Target, protein phosphatase methylesterase 1 from Schizosaccharomyces pombe: MAFRKEELSQTLYENESEQSSETKELMLNNEESLSDWRNYFDEKLTIPGESGALNGTINGYLTLPQPDGCLLVLQHGAGSSAMSFAPVTQELLSNSDNKVGFLALDLRAHGETTLEPESDMSLETLSKDFTHAVSYVQRMFELDEKIILVGHSLGGAICAYCAFQKTIPNTSGLVVIDVVEGTAMEALGFMKTYLSNRPTSFKSIDDAISWHIKTLVTRNRLSACITVPSLLVQQEDGTFVWRTDLYKTSPYWMDWFKGLSDKFLRAPYGRMLIVAGTDRLDKTLTIGQMQGKYQLEILPETGHFVHEDVPAKISSLLLNFWHRNQPLVLPPKVGATPVLQ

Starting binder: DDDFPLFYFEVNLDDLTDGKDGFIGIGIFKNPENPKELIVILIKLEDGKEKEKIFTIDYDESLSPEEILKKVEKKLTPEEIEKFKRFMRLIHVL

The predicted pose of the binder on its target:
Amino acid sequence: MAFRKEELSQTLYENESEQSSETKELMLNNEESLSDWRNYFDEKLTIPGESGALNGTINGYLTLPQPDGCLLVLQHGAGSSAMSFAPVTQELLSNSDNKVGFLALDLRAHGETTLEPESDMSLETLSKDFTHAVSYVQRMFELDEKIILVGHSLGGAICAYCAFQKTIPNTSGLVVIDVVEGTAMEALGFMKTYLSNRPTSFKSIDDAISWHIKTLVTRNRLSACITVPSLLVQQEDGTFVWRTDLYKTSPYWMDWFKGLSDKFLRAPYGRMLIVAGTDRLDKTLTIGQMQGKYQLEILPETGHFVHEDVPAKISSLLLNFWHRNQPLVLPPKVGATPVLQ
Amino acid sequence: DDDFPLFYFEVNLDDLTDGKDGFIGIGIFKNPENPKELIVILIKLEDGKEKEKIFTIDYDESLSPEEILKKVEKKLTPEEIEKFKRFMRLIHVL
Repeated sequence: MAFRKEELSQTLYENESEQSSETKELMLNNEESLSDWRNYFDEKLTIPGESGALNGTINGYLTLPQPDGCLLVLQHGAGSSAMSFAPVTQELLSNSDNKVGFLALDLRAHGETTLEPESDMSLETLSKDFTHAVSYVQRMFELDEKIILVGHSLGGAICAYCAFQKTIPNTSGLVVIDVVEGTAMEALGFMKTYLSNRPTSFKSIDDAISWHIKTLVTRNRLSACITVPSLLVQQEDGTFVWRTDLYKTSPYWMDWFKGLSDKFLRAPYGRMLIVAGTDRLDKTLTIGQMQGKYQLEILPETGHFVHEDVPAKISSLLLNFWHRNQPLVLPPKVGATPVLQ
Repeated sequence: DDDFPLFYFEVNLDDLTDGKDGFIGIGIFKNPENPKELIVILIKLEDGKEKEKIFTIDYDESLSPEEILKKVEKKLTPEEIEKFKRFMRLIHVL
């Protein structure tokens, strides 16, 4: 039985009991794993680093846009992976008539990206990696479509940096998910505790998924089944450990978020900020919102991984944002005399 | 261990950047004397001092983590609810 989003969605709306039972059955189906990237993207890309293959490669996933569509460039945050956006891309595939394409990238030291040195996690280096990867894809596939940068947490900081610096041609919009400069700085101490307390390994992928749900890192079990496997590497003894050593990145944490509010507000594109709570906003962003400088969306029943918790809502917000940022087509002038020659 | 929590997070005061008032810890434990209850311990920082708020909530094994959090919130004042939600959002940020 093939897993299809539209079929599951319709069934879920018709009966709560049937919805729960069919969801469990689809997760236990003999089809490919829910975490297989092929369910969410058309192609897997191995992008040579800026200095060629000697410095390693960037892993990405691509679904090409249609000529009248756009490319959503999706950047995950620290400790995550490109698969973090897989639940959203599944929703977009169902709802966009294939006009919206997407490019999701694994950061340095994350997922299947092998760029060296993995220890250089400065915002500038990460932003150069991002810019290089996007430029490579634009050239490789001869893409002329408009680009919307969509970044979660650290990925939001990277996208805001690149938007402010105008490093990516054809950019038409900037979306930042659940990161604000002031709140991010405050959370750094909490992050140290989180990293010190989390398991160093799991006996199985299922244990890791259950841990993410139990501790409220992820509030959507279907999304956790899709995304959590990409965070782990299996050891020779069969246990699973974190792909990314986030604690080693701590010297860069302040660098990542310093100046984020200013970069976001001064980026020369349409802008949307999606947050789990209004306590995320600082004074500068509050003033900017009151001045109409960006679109604010608040999703208070989500955790930090907003796009994994409510992917259908995020998909809808992204499609609406794209439509609002399309060029205006003016009607022909009434009464103009055509030049017949 | 017989006393392991269902959920536990307590920030080290030395890791805080500004010592701001608010919640800094939570522990949720099964009640050994009543299996239909959870014991909840919240740790607050108020004027530089740690304070505890301790209470019980109803429990059965069918409850999701979100349902447990909703029961915790029902034991809090409206002001405390806002601070608690902020604390829970700070736990997982990057």

All structures and binding effects described here were computed, and none was measured.

## Trial 1

I91→F, in the binder's second helix, was predicted to bind far worse than the start. I91 had only grazed target F190 and Y194, and the mutant had no reliable pose, so contacts could not reveal the cause.

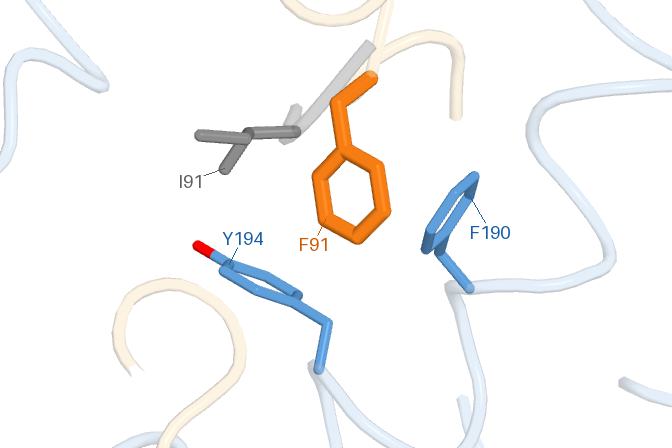
I91→F near target F190 and Y194, with the old side chain gray, the new one orange and target residues blue. Throughout, dashed lines are the polar contacts of just the one model drawn; the text counts only contacts that most of the models share.

## Trial 2

The loop mutation G19→L was predicted to bind better and became the running best. Neither residue touched the target consistently, and binder E66 lost contact with target L216, so the interface did not explain the gain.

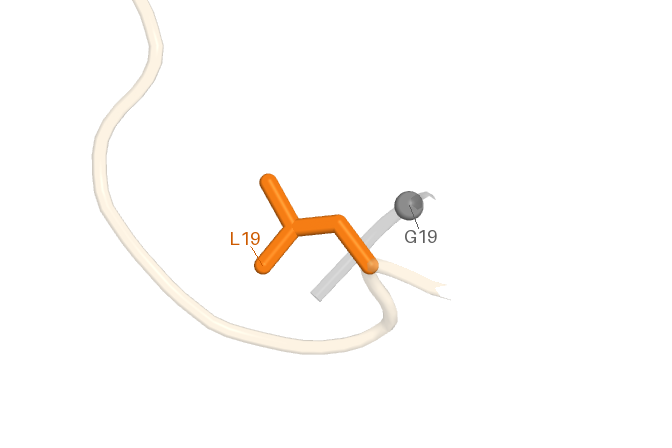
G19→L, with no target residue close enough to draw.

## Trial 3

Together, V11→A, R89→Y and V93→F improved predicted binding and were carried forward. In the second helix, Y89 replaced arginine's salt bridge to target D279 with hydrogen bonds to D178 and D279, and packed against T183 and H304. In the terminal loop, F93 kept valine's contacts with target A187 and H304 while reaching V179, T183 and A184. Loop residue 11 stayed on target F190. The aromatic rings plausibly filled more of the site, although no mutation was isolated.

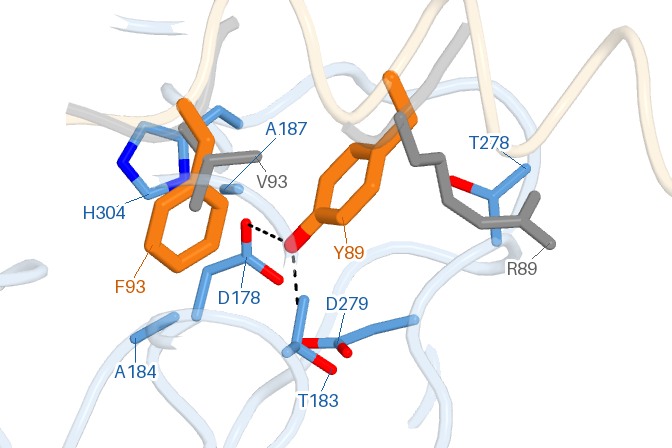
R89→Y and V93→F among target D178, T183, A184, A187, D279 and H304.

## Trial 4

With H92→T and F93→N, the binder was predicted to bind far worse than the running best. H92, ending the second helix, had packed against target Y194 and V217 and hydrogen-bonded to the T215 backbone, whereas threonine made only glancing contact. N93 held on to target H304 alone. Smaller polar side chains probably left this largely nonpolar surface poorly covered.

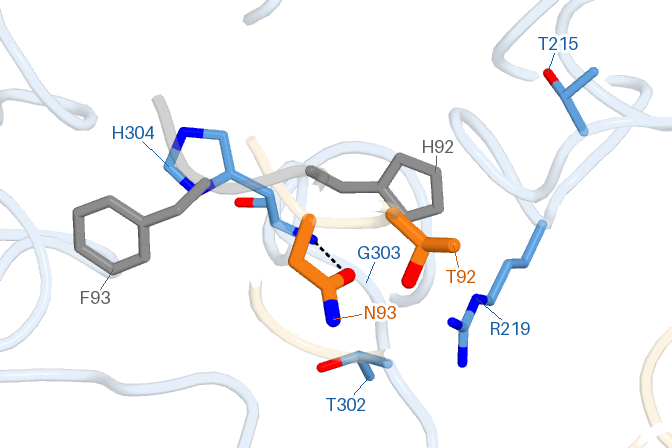
H92→T and F93→N near target T215, R219 and H304, with the old binder laid onto the new pose.

## Trial 5

F87→Y, in the second helix, gave a design predicted to bind worse. Both rings lay against target F190, so the contacts offered no clear reason. The added hydroxyl may have been unsuited to a nonpolar setting.

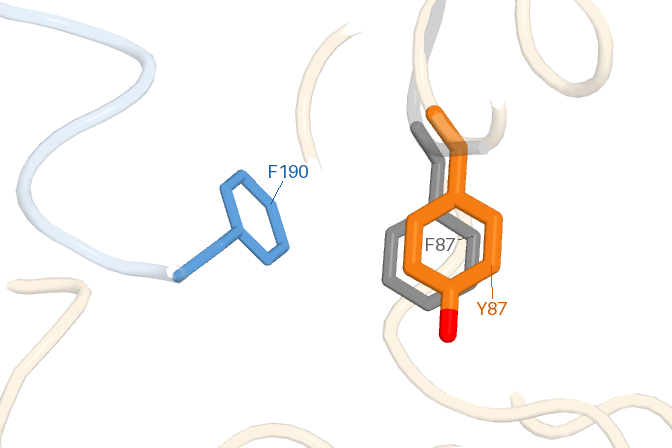
F87→Y beside target F190.

## Trial 6

The pair E10→D and Y89→D weakened predicted binding. Position 10, in the first strand, barely reached the target in either form. D89 gave up tyrosine's hydrogen bonds and packing and placed a negative charge near target D279, making it the likelier cause. Binder K70 also lost its salt bridge to target E301.

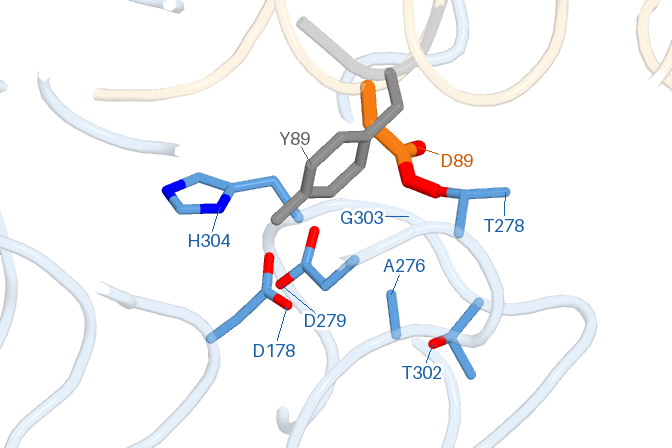
Y89→D near target D178, D279 and H304.

## Trial 7

Combining P65→E and I91→W was predicted to make binding worse. P65, in the first helix, had rested on target K214 and L216, but glutamate kept only K214. W91 added target Y194 to isoleucine's contact with F190, while binder F7 and L69 lost target T215 and L216, respectively. The loosened packing there may have outweighed the added contact.

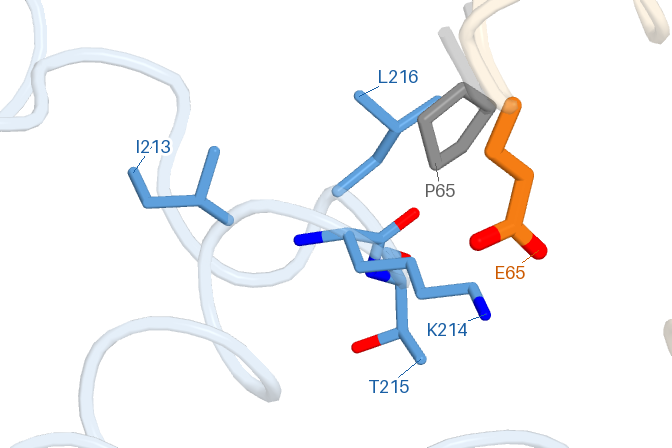
P65→E beside target I213, K214, T215 and L216.

## Trial 8

A variant carrying D15→N, F23→M and Y89→W was predicted to bind worse. Loop residue 15 still touched target G189, and residue 23, in the second strand, remained marginal. W89 preserved much of tyrosine's packing and its hydrogen bond to target D178, but not the one to D279. Binder R86 also lost a hydrogen bond to target T183, suggesting that the larger ring disturbed nearby polar contacts.

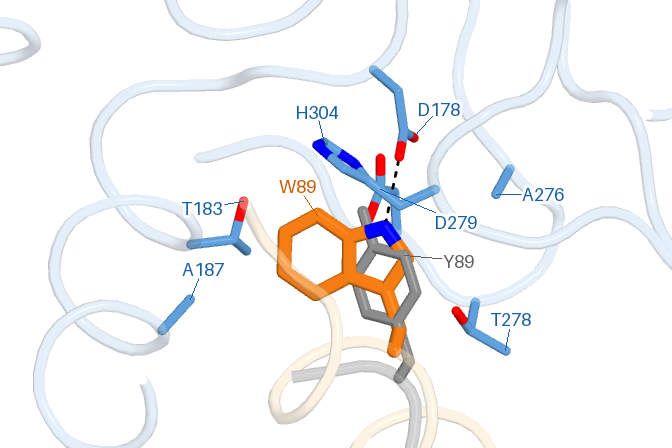
Y89→W among target D178, T183, D279 and H304.

## Trial 9

N12→D, F23→V and L94→F yielded a new running best, predicted to bind better. The terminal leucine had packed against target M191, with its backbone hydrogen-bonded to S153 and H304. F94 lost those bonds but contacted A78, M191, L246, W253 and W256, a hydrophobic pocket suited to an aromatic ring. Loop residue 12 lost its backbone hydrogen bond to target T193, and residue 23 still only brushed F190. Pocket filling was the most plausible source of the gain, though it was not tested alone.

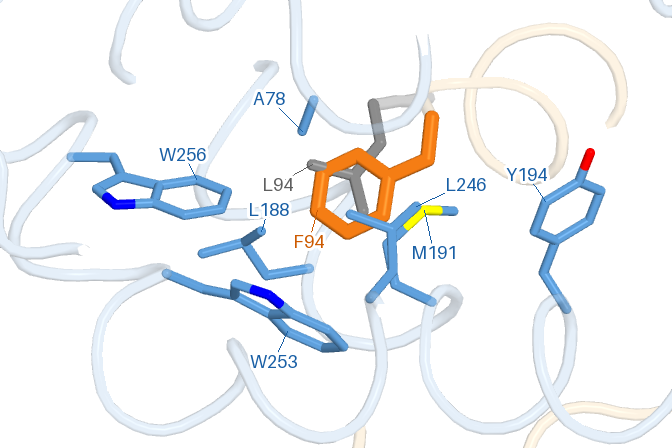
L94→F among target A78, M191, L246, W253 and W256.

## Trial 10

P5→E, F9→Y and I81→V left predicted binding essentially unchanged and were not kept. Positions 5 and 81 had no lasting target contact. In the first strand, Y9 retained phenylalanine's packing on target F190, T193 and Y194 and added a hydrogen bond to the F190 backbone, without evident net benefit.

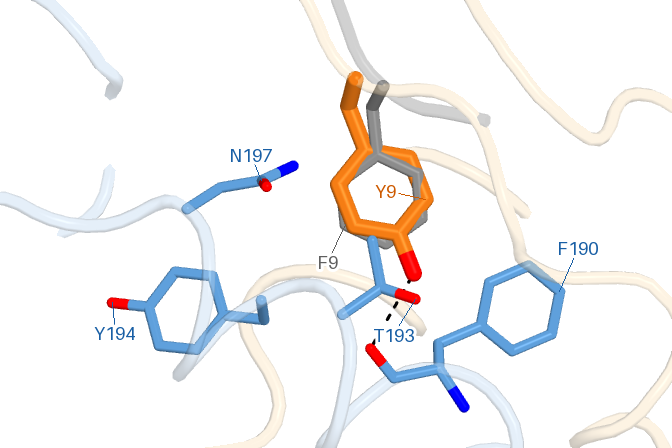
F9→Y beside target F190, T193, Y194 and N197.

## Trial 11

After F4→L, P65→T and I91→A, the design was predicted to bind about as well as the running best, which was retained. Residue 4 stayed off the interface. T65 kept proline's packing and hydrogen-bonded to the backbone of target K214, while A91 barely reached F190. The pose shifted, moving binder F9 from target F190, T193 and Y194 to N197 and T215, and binder D15 formed a salt bridge with target K192. Gains and losses may have cancelled.

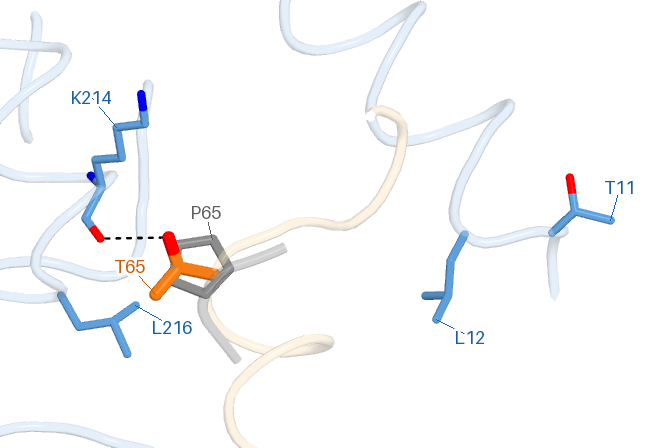
P65→T near target K214 and L216.

## Trial 12

R86→N, F87→S and I91→M, all in the second helix, were predicted to bind far worse, and no dependable pose emerged. R86 had formed a salt bridge with target E186 and hydrogen bonds with T183 and the D279 backbone, while F87 and I91 had covered F190. Removing both the charge and the aromatic ring probably undermined the helix's hold.

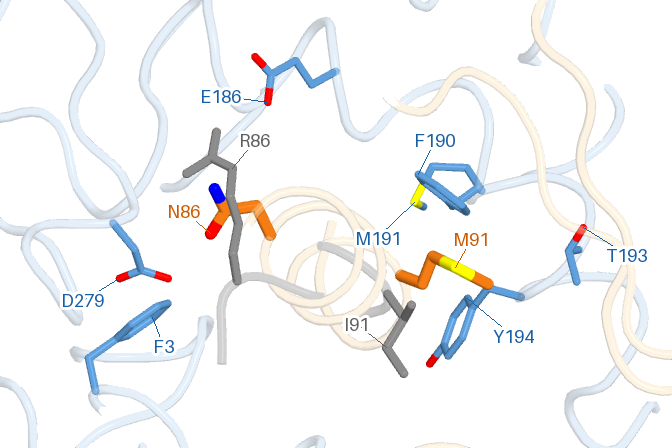
R86→N and I91→M near target E186, F190, Y194 and D279.

## Trial 13

Predicted binding was far worse with D2→Y, I91→F and H92→W. Residue 2 made no stable target contact. F91 packed on target Y194 instead of F190, and W92 lacked histidine's hydrogen bond to the T215 backbone. Binder Y89 also lost target D178 and T183. The larger rings may have unseated the helix, and I91→F had already been strongly unfavorable alone.

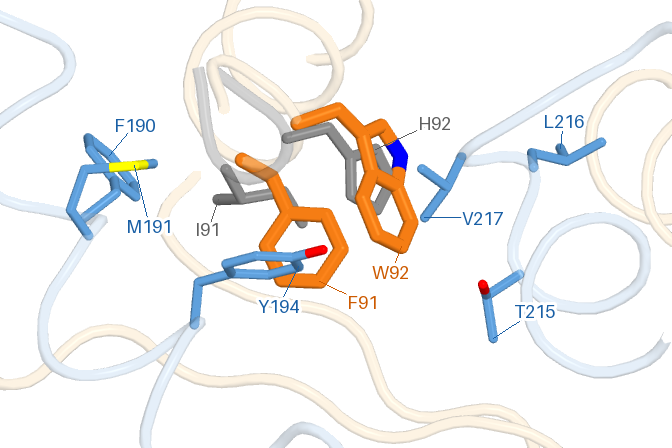
I91→F and H92→W near target F190, Y194, T215 and V217.

## Trial 14

T17→P with L69→M was predicted to bind better and became the running best. Loop residue 17 had no consistent target contact, and M69, in the first helix, packed on target L216 as leucine had. The contacts left the gain unexplained, although proline could have stiffened the loop.

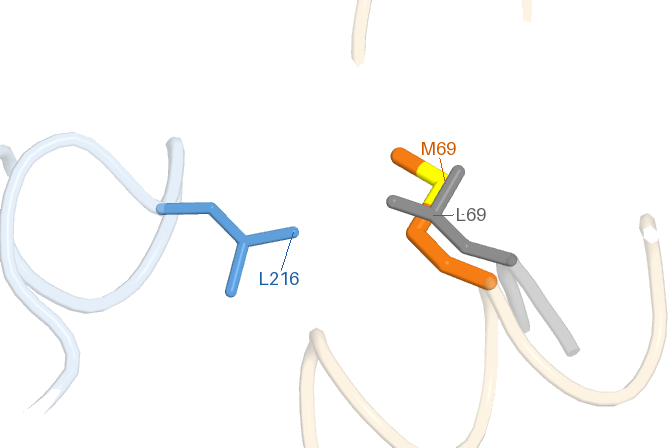
L69→M beside target L216.

## Trial 15

The combination of F9→Y, K70→R and F87→I was predicted to bind worse. Y9 again hydrogen-bonded to the backbone of target F190, and I87 still packed on that residue. In the first helix, R70 did not maintain lysine's salt bridge to target E301. Since F9→Y had appeared in a neutral trial, the other mutations were likelier causes.

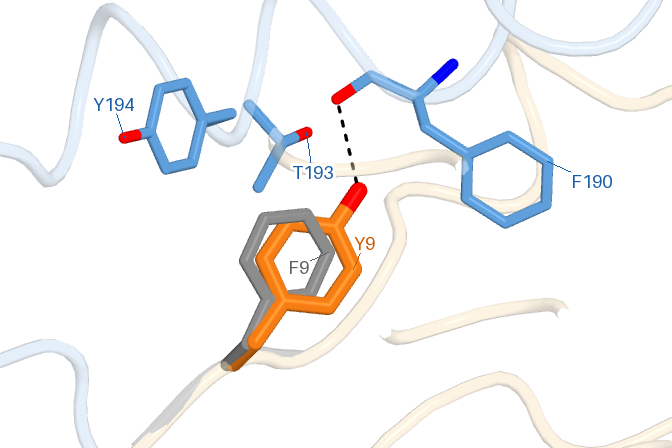
F9→Y beside target F190, T193 and Y194, with the old binder laid onto the new pose.

## Final design

The best design overall came from trial 14 and was predicted to bind far better than the start. It carried V11→A, N12→D, T17→P, G19→L, F23→V, L69→M, R89→Y, V93→F and L94→F.

Final sequence: DDDFPLFYFEADLDDLPDLKDGVIGIGIFKNPENPKELIVILIKLEDGKEKEKIFTIDYDESLSPEEIMKKVEKKLTPEEIEKFKRFMYLIHFF

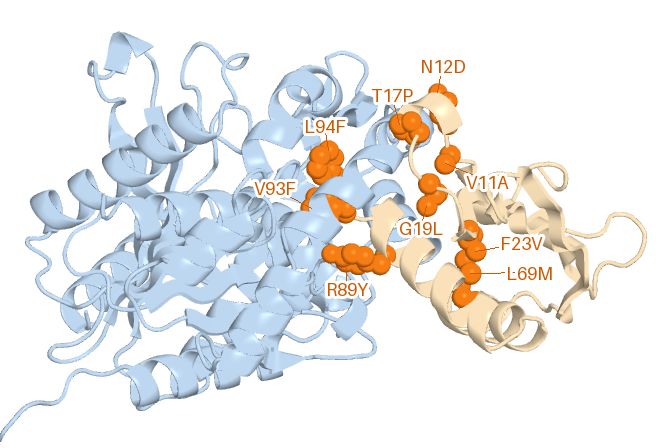
The final complex, with the target pale blue, the binder pale orange and side chains that differ from the start as orange spheres.

The predictions favored an aromatic binder terminus, with F94 in the pocket lined by target M191, W253 and W256, and F93 against V179, A184 and A187. They favored Y89 hydrogen-bonding to target D178, R86 pairing with E186 and D279, and H92 bonding to the T215 backbone. Target F190 was best covered by nonpolar side chains, including binder F9, L16, F87, L90 and I91, and target L216 by binder P65 and M69. Several of these preferences rested on combined mutations.

The predictions argued against tyrosine at binder position 87 and large rings at 91. Less certainly, they disfavored an acid or tryptophan at 89, small polar residues at 86, 87, 92 and 93, and replacing K70, which paired with target E301.